The target was the sulfur carrier protein ThiS from a Nitrospinota bacterium, possibly a single domain of it: MKIMVNGEKKMIADGATIKKMLGEIFKSETGHMAVAVNLNFVPRSEYEAFALKEGDDVEVVSPQAGG

The starting binder was this nanobody, with both chains numbered sequentially: DVQLVESGGGLVQAGGSLRLSCAASGFTYIDLLTYWGRQAPGKGREWVSGIFPITGRIAYASSVKGRFTISRDNAKNTLYLQMNNLKPEDTALYYCVKWVAPDDDNFDVDDIVAYWGQGTQVTVSS

All structures and binding outcomes here were estimated by computation, and none was measured.

When G50T and V109Y were introduced together, the predicted verdict was severe impairment. Binder G50 in CDR2 had only grazed target L39, while V109 in CDR3 had rested against target M33, A34 and R44. The new design could not be placed reliably on the target. Both edits added bulk, so crowding was plausible, but neither could be blamed alone.

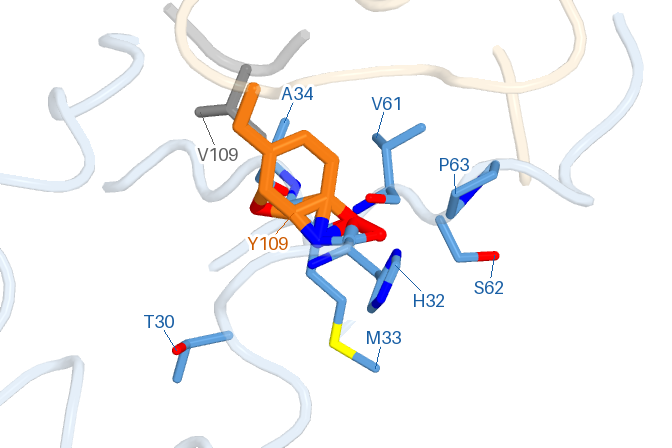
V109Y near target M33, A34 and V61, with the old side chain gray, the new one orange and target residues blue. In every panel, a dashed line is a polar contact in that particular model; the text follows the consensus of the predictions, so the two can differ.

Binding-wise, the T55N design was predicted to be about unchanged. Threonine at this CDR2 position had hydrogen-bonded to target E59, and asparagine, another small polar donor, did the same. The starting sequence remained the incumbent.

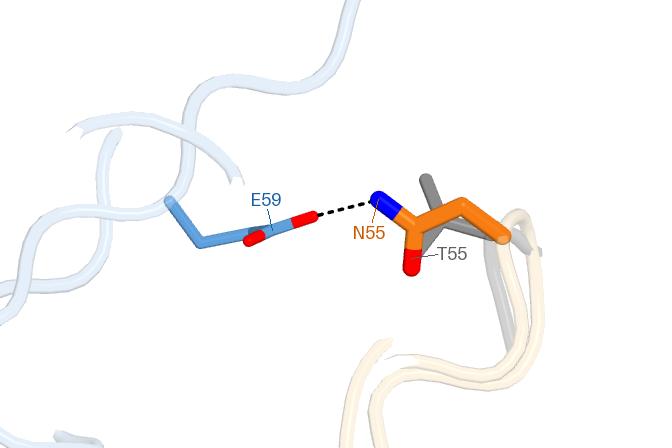
T55N beside target E59.

With D104K engineered into CDR3, the target was predicted to find the binder a tighter partner, and this design became the incumbent. Neither aspartate nor lysine touched the target consistently, and binder D110 actually lost its hydrogen bond to the backbone of target R44. The contacts did not explain the gain. Reversing a charge in this very acidic loop may have eased repulsion within it.

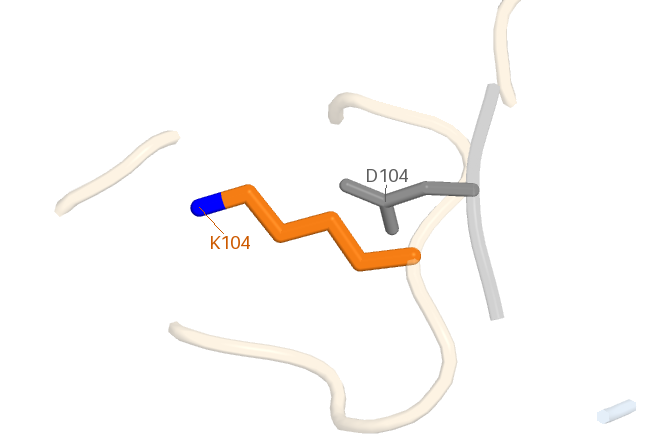
D104K, with no target residue close enough to draw.

Next consider L33F in CDR1, which greatly worsened predicted binding. The leucine had nestled against target L39 and F41, and with phenylalanine there was no trustworthy model of the complex. A rigid ring may have been too large for the space, despite being suitably hydrophobic.

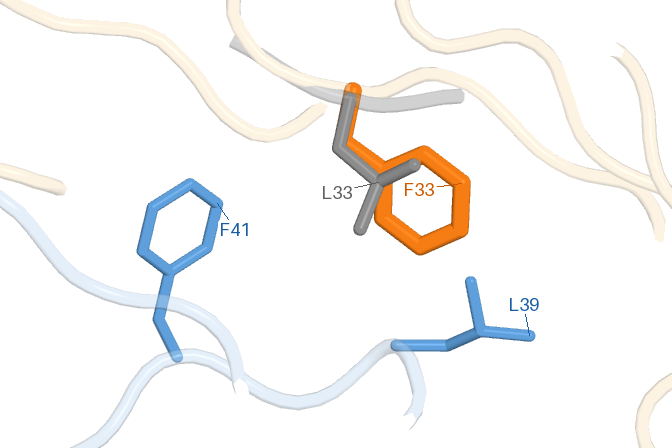
L33F next to target L39 and F41.

For the F107W design, the modelled strength of binding held roughly steady, and the edit was not kept. In the incumbent, this CDR3 phenylalanine lay against target H32, A34 and P63. Tryptophan retained A34 and P63 and traded H32 for V61, suggesting that the site had room for a larger ring but little to gain from it.

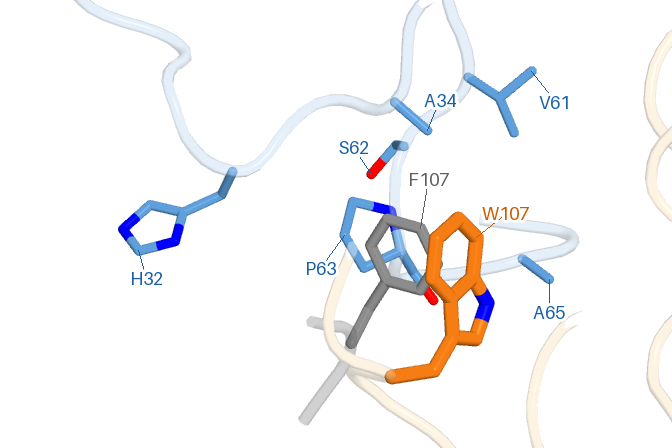
F107W among target H32, A34, V61 and P63.

When I112L was introduced in CDR3, the computed verdict was essentially no change. Either isomer leaned on target F41. Nearby, binder V109 gained contact with F41 and D110 recovered its hydrogen bond to the target R44 backbone, but D110 lost its salt bridge to R44 and binder F107 left target A34. These shifts may have cancelled out, and the incumbent stayed.

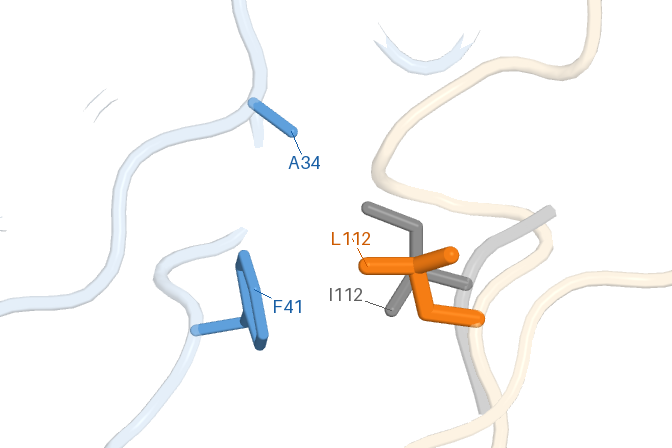
I112L near target A34 and F41.

Binding-wise, the F52L design was predicted to be badly impaired. The CDR2 phenylalanine had covered target L39 and E59, whereas leucine yielded no dependable binding arrangement. Hydrophobicity alone was apparently insufficient, and the ring's reach and flat face probably mattered.

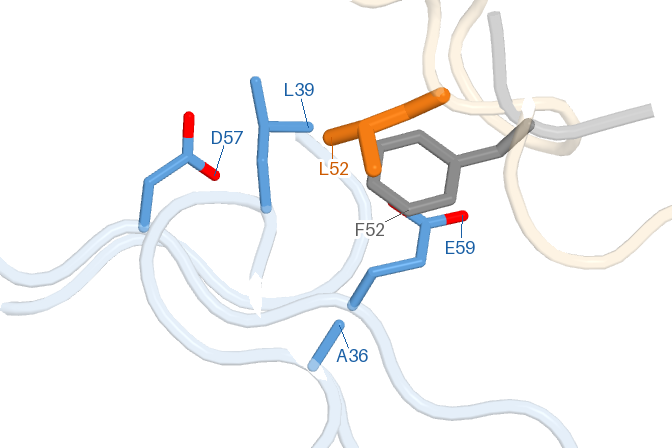
F52L near target A36, L39, D57 and E59.

With F107V engineered in, the target was expected to find the binder a looser partner. Valine still reached target P63 but gave up H32 and A34. Together with the tolerated tryptophan, this suggested that position 107 benefited from a broad side chain.

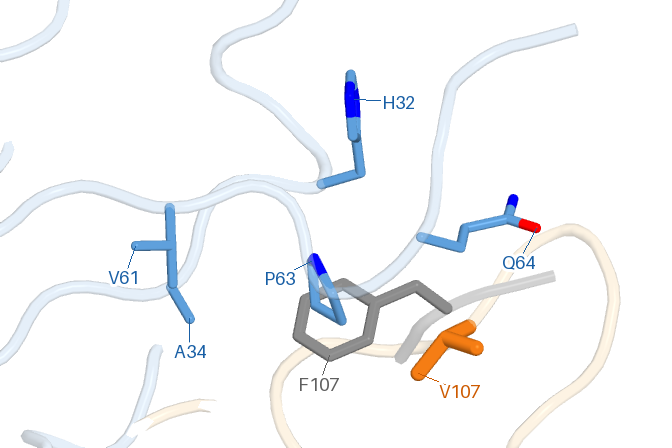
F107V near target H32, A34, V61 and P63.

Then consider L33I, which improved predicted binding and joined D104K in the incumbent. Isoleucine touched target L39 and F41 just as leucine had, but its surroundings changed. Binder Y35 gained contact and a hydrogen bond with target N40, and binder W99 hydrogen-bonded to the backbone of target L39. Meanwhile, binder T55 lost its bond to target E59, and F107 slipped off target A34. Moving the side chain's branch closer to the backbone may have let its neighbors settle better around the target's L39–F41 loop.

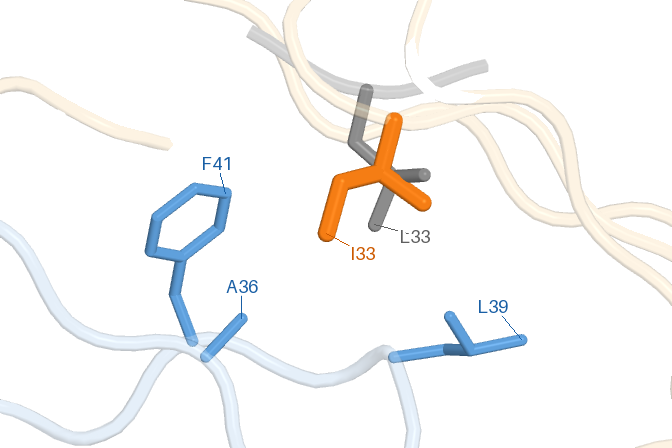
L33I beside target A36, L39 and F41.

For the design combining D105T and N106Y, predicted binding strength stayed about level. Both original CDR3 residues had been peripheral, with D105 brushing target Q64 and N106 brushing P63 and Q64. Threonine only skimmed P63, while tyrosine made fuller contact with it. That extra contact brought no evident benefit, and neither edit was kept.

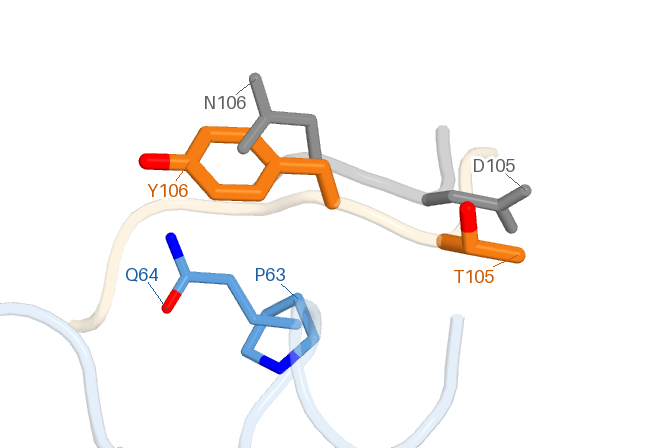
D105T and N106Y near target P63 and Q64.

When F52Y was introduced, the predicted verdict was impairment. Tyrosine preserved the contacts with target L39 and E59 and even added a hydrogen bond to target D57, so the contacts alone did not account for the loss. Perhaps the bond failed to repay the cost of stripping water from the hydroxyl and carboxylate. Still, keeping the ring was less damaging than leucine had been.

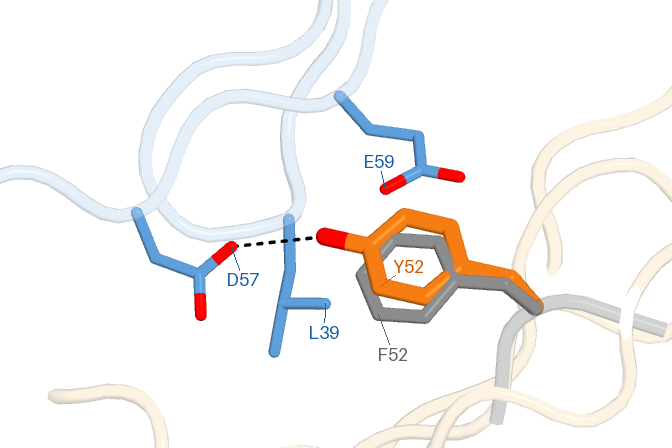
F52Y beside target L39, D57 and E59.

Binding-wise, the design with L32M and I33S in CDR1 was modelled as roughly unchanged. Methionine kept leucine's contact with target F41 and extended to V61. Serine gave up isoleucine's hydrophobic contacts with target L39 and F41 and hydrogen-bonded to the L39 backbone, a bond that binder W99 lost. Binder W47 and T55 gained hydrogen bonds to target N38 and E59, respectively. A small polar residue was thus tolerated at 33, at least alongside methionine, but the incumbent stood.

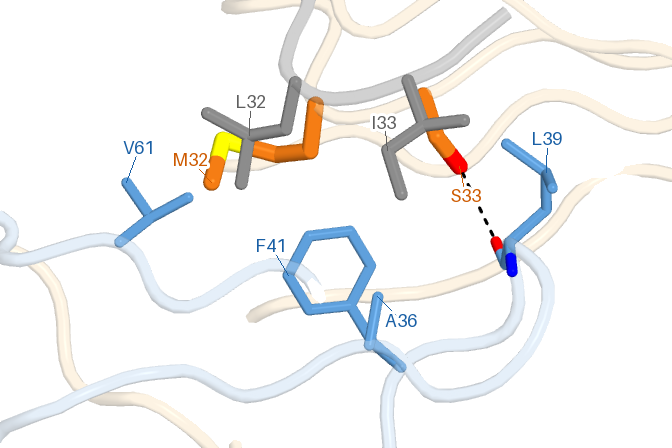
L32M and I33S near target A36, L39, F41 and V61.

With G50E engineered in, the target was predicted to find the binder a far looser partner. Glutamate made fuller contact with target L39 than glycine had, but brought its negative charge close to target D57. Binder Y35 lost both its contact and its hydrogen bond with target N40, and W47 left target N38, although N106 gained a hydrogen bond to target Q64. Repulsion and crowding were both likely causes, and crowding would also fit the earlier design containing G50T.

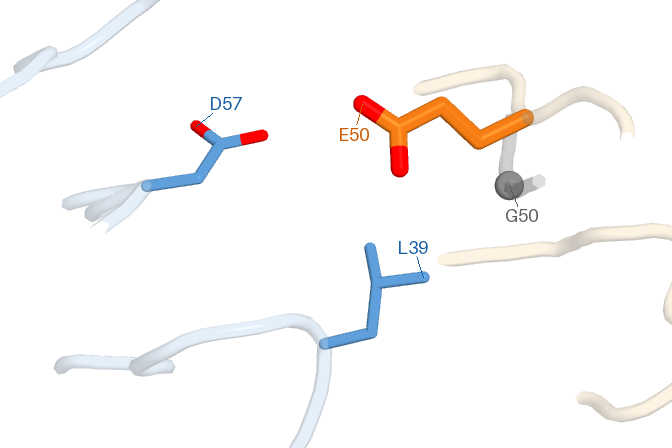
G50E near target L39 and D57.

Now consider D108N in CDR3, which left predicted binding about where it was and was not retained. Aspartate's salt bridge with target R44 became a hydrogen bond from asparagine. A neutral polar partner seemed sufficient here.

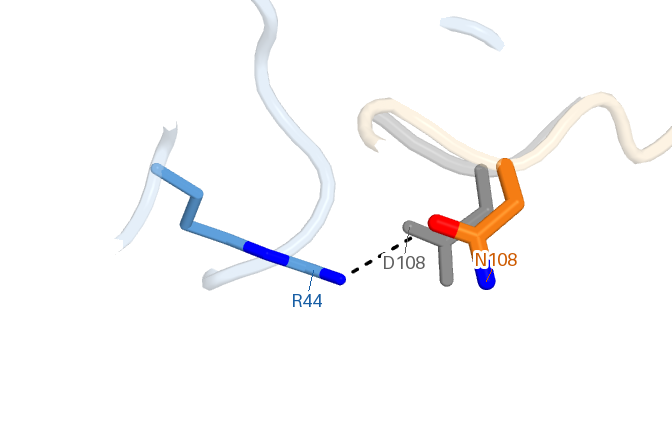
D108N beside target R44.

For the R57H design, the computed strength of binding shrank sharply. The binder's CDR2 arginine had lain against target N6 and G7 and formed salt bridges with target D57 and E59. Histidine, shorter and mostly uncharged, kept only a faint contact with E59. This acidic patch appeared to need arginine's reach and positive charge.

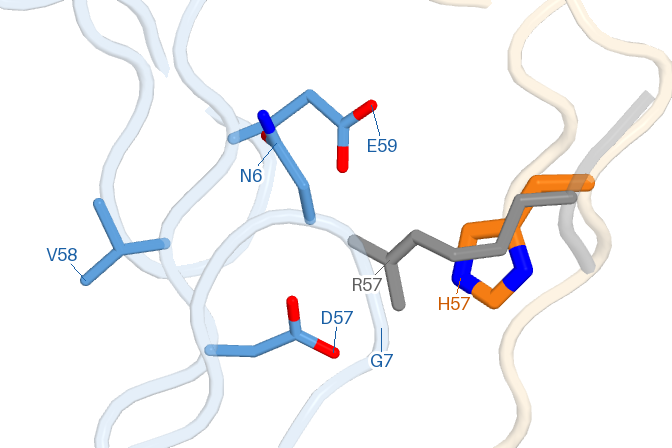
R57H near target N6, G7, D57 and E59.

When F107Y and I112L were introduced together, the predicted verdict was improvement, and both entered the incumbent. Tyrosine sat against target P63 as phenylalanine had, leucine maintained the contact with target F41, and binder V109 now reached F41 too. Fuller coverage of F41 may have helped, but I112L had produced that same contact earlier without an overall gain. Since F107Y was never tried alone and L33I had arrived in between, neither edit could take sole credit.

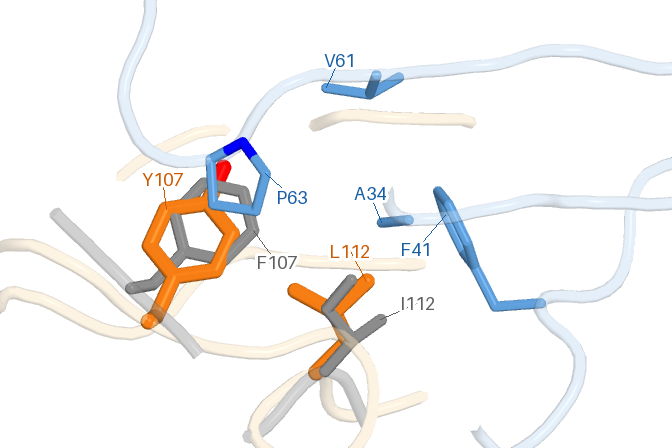
F107Y and I112L near target A34, F41, V61 and P63.

Binding-wise, the design pairing I33W with Y35S was predicted to be severely impaired. Binder I33 had contacted target L39 and F41, while Y35 had touched L39 and N40 and hydrogen-bonded to N40. No credible complex emerged after the change. Tryptophan may have overfilled position 33, as phenylalanine seemed to, and serine was probably too short to replace tyrosine, but their effects could not be separated.

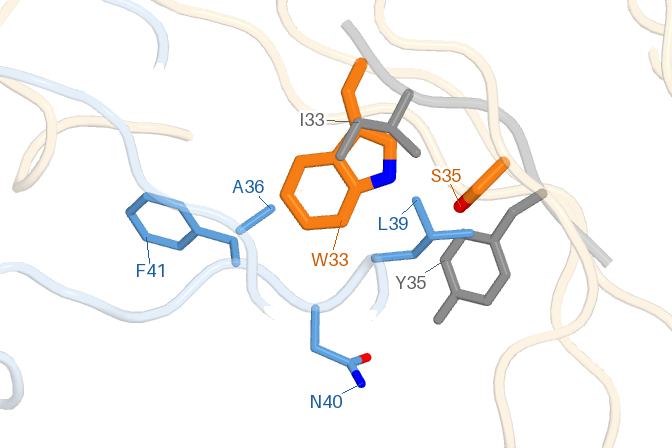
I33W and Y35S near target A36, L39, N40 and F41.

The best design overall carried L33I, D104K, F107Y and I112L, had a confidently modelled interface, and was predicted to bind far better than the start: DVQLVESGGGLVQAGGSLRLSCAASGFTYIDLITYWGRQAPGKGREWVSGIFPITGRIAYASSVKGRFTISRDNAKNTLYLQMNNLKPEDTALYYCVKWVAPDKDNYDVDDLVAYWGQGTQVTVSS

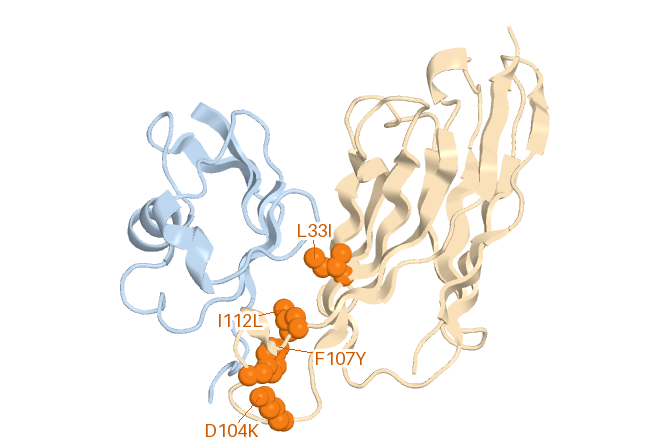
The final complex, with the target pale blue, the binder pale orange and side chains that differ from the start as orange spheres.

For this target, the predictions favored close-fitting hydrophobic coverage of L39 and F41. Binder L32, I33, W99, V109 and L112 surrounded F41, while I33, Y35, W47 and F52 met L39, and Y35 and W99 added hydrogen bonds to that target loop. Isoleucine did best at binder position 33, where designs with aromatic residues fared poorly. Position 52 preferred phenylalanine to either leucine or tyrosine.

The predictions also favored a long, positive side chain at binder 57 facing target D57 and E59, and an aromatic ring at 107 against target P63. Lysine was preferred to aspartate at 104, despite making no steady contact. Binder D108 and D110 engaged target R44, though 108 needed no charge, and 55, 105 and 106 tolerated the edits tried. The changes to avoid were replacing G50, especially with an acid near target D57, putting a ring at 33, and shortening the side chains at 52, 57 or 107.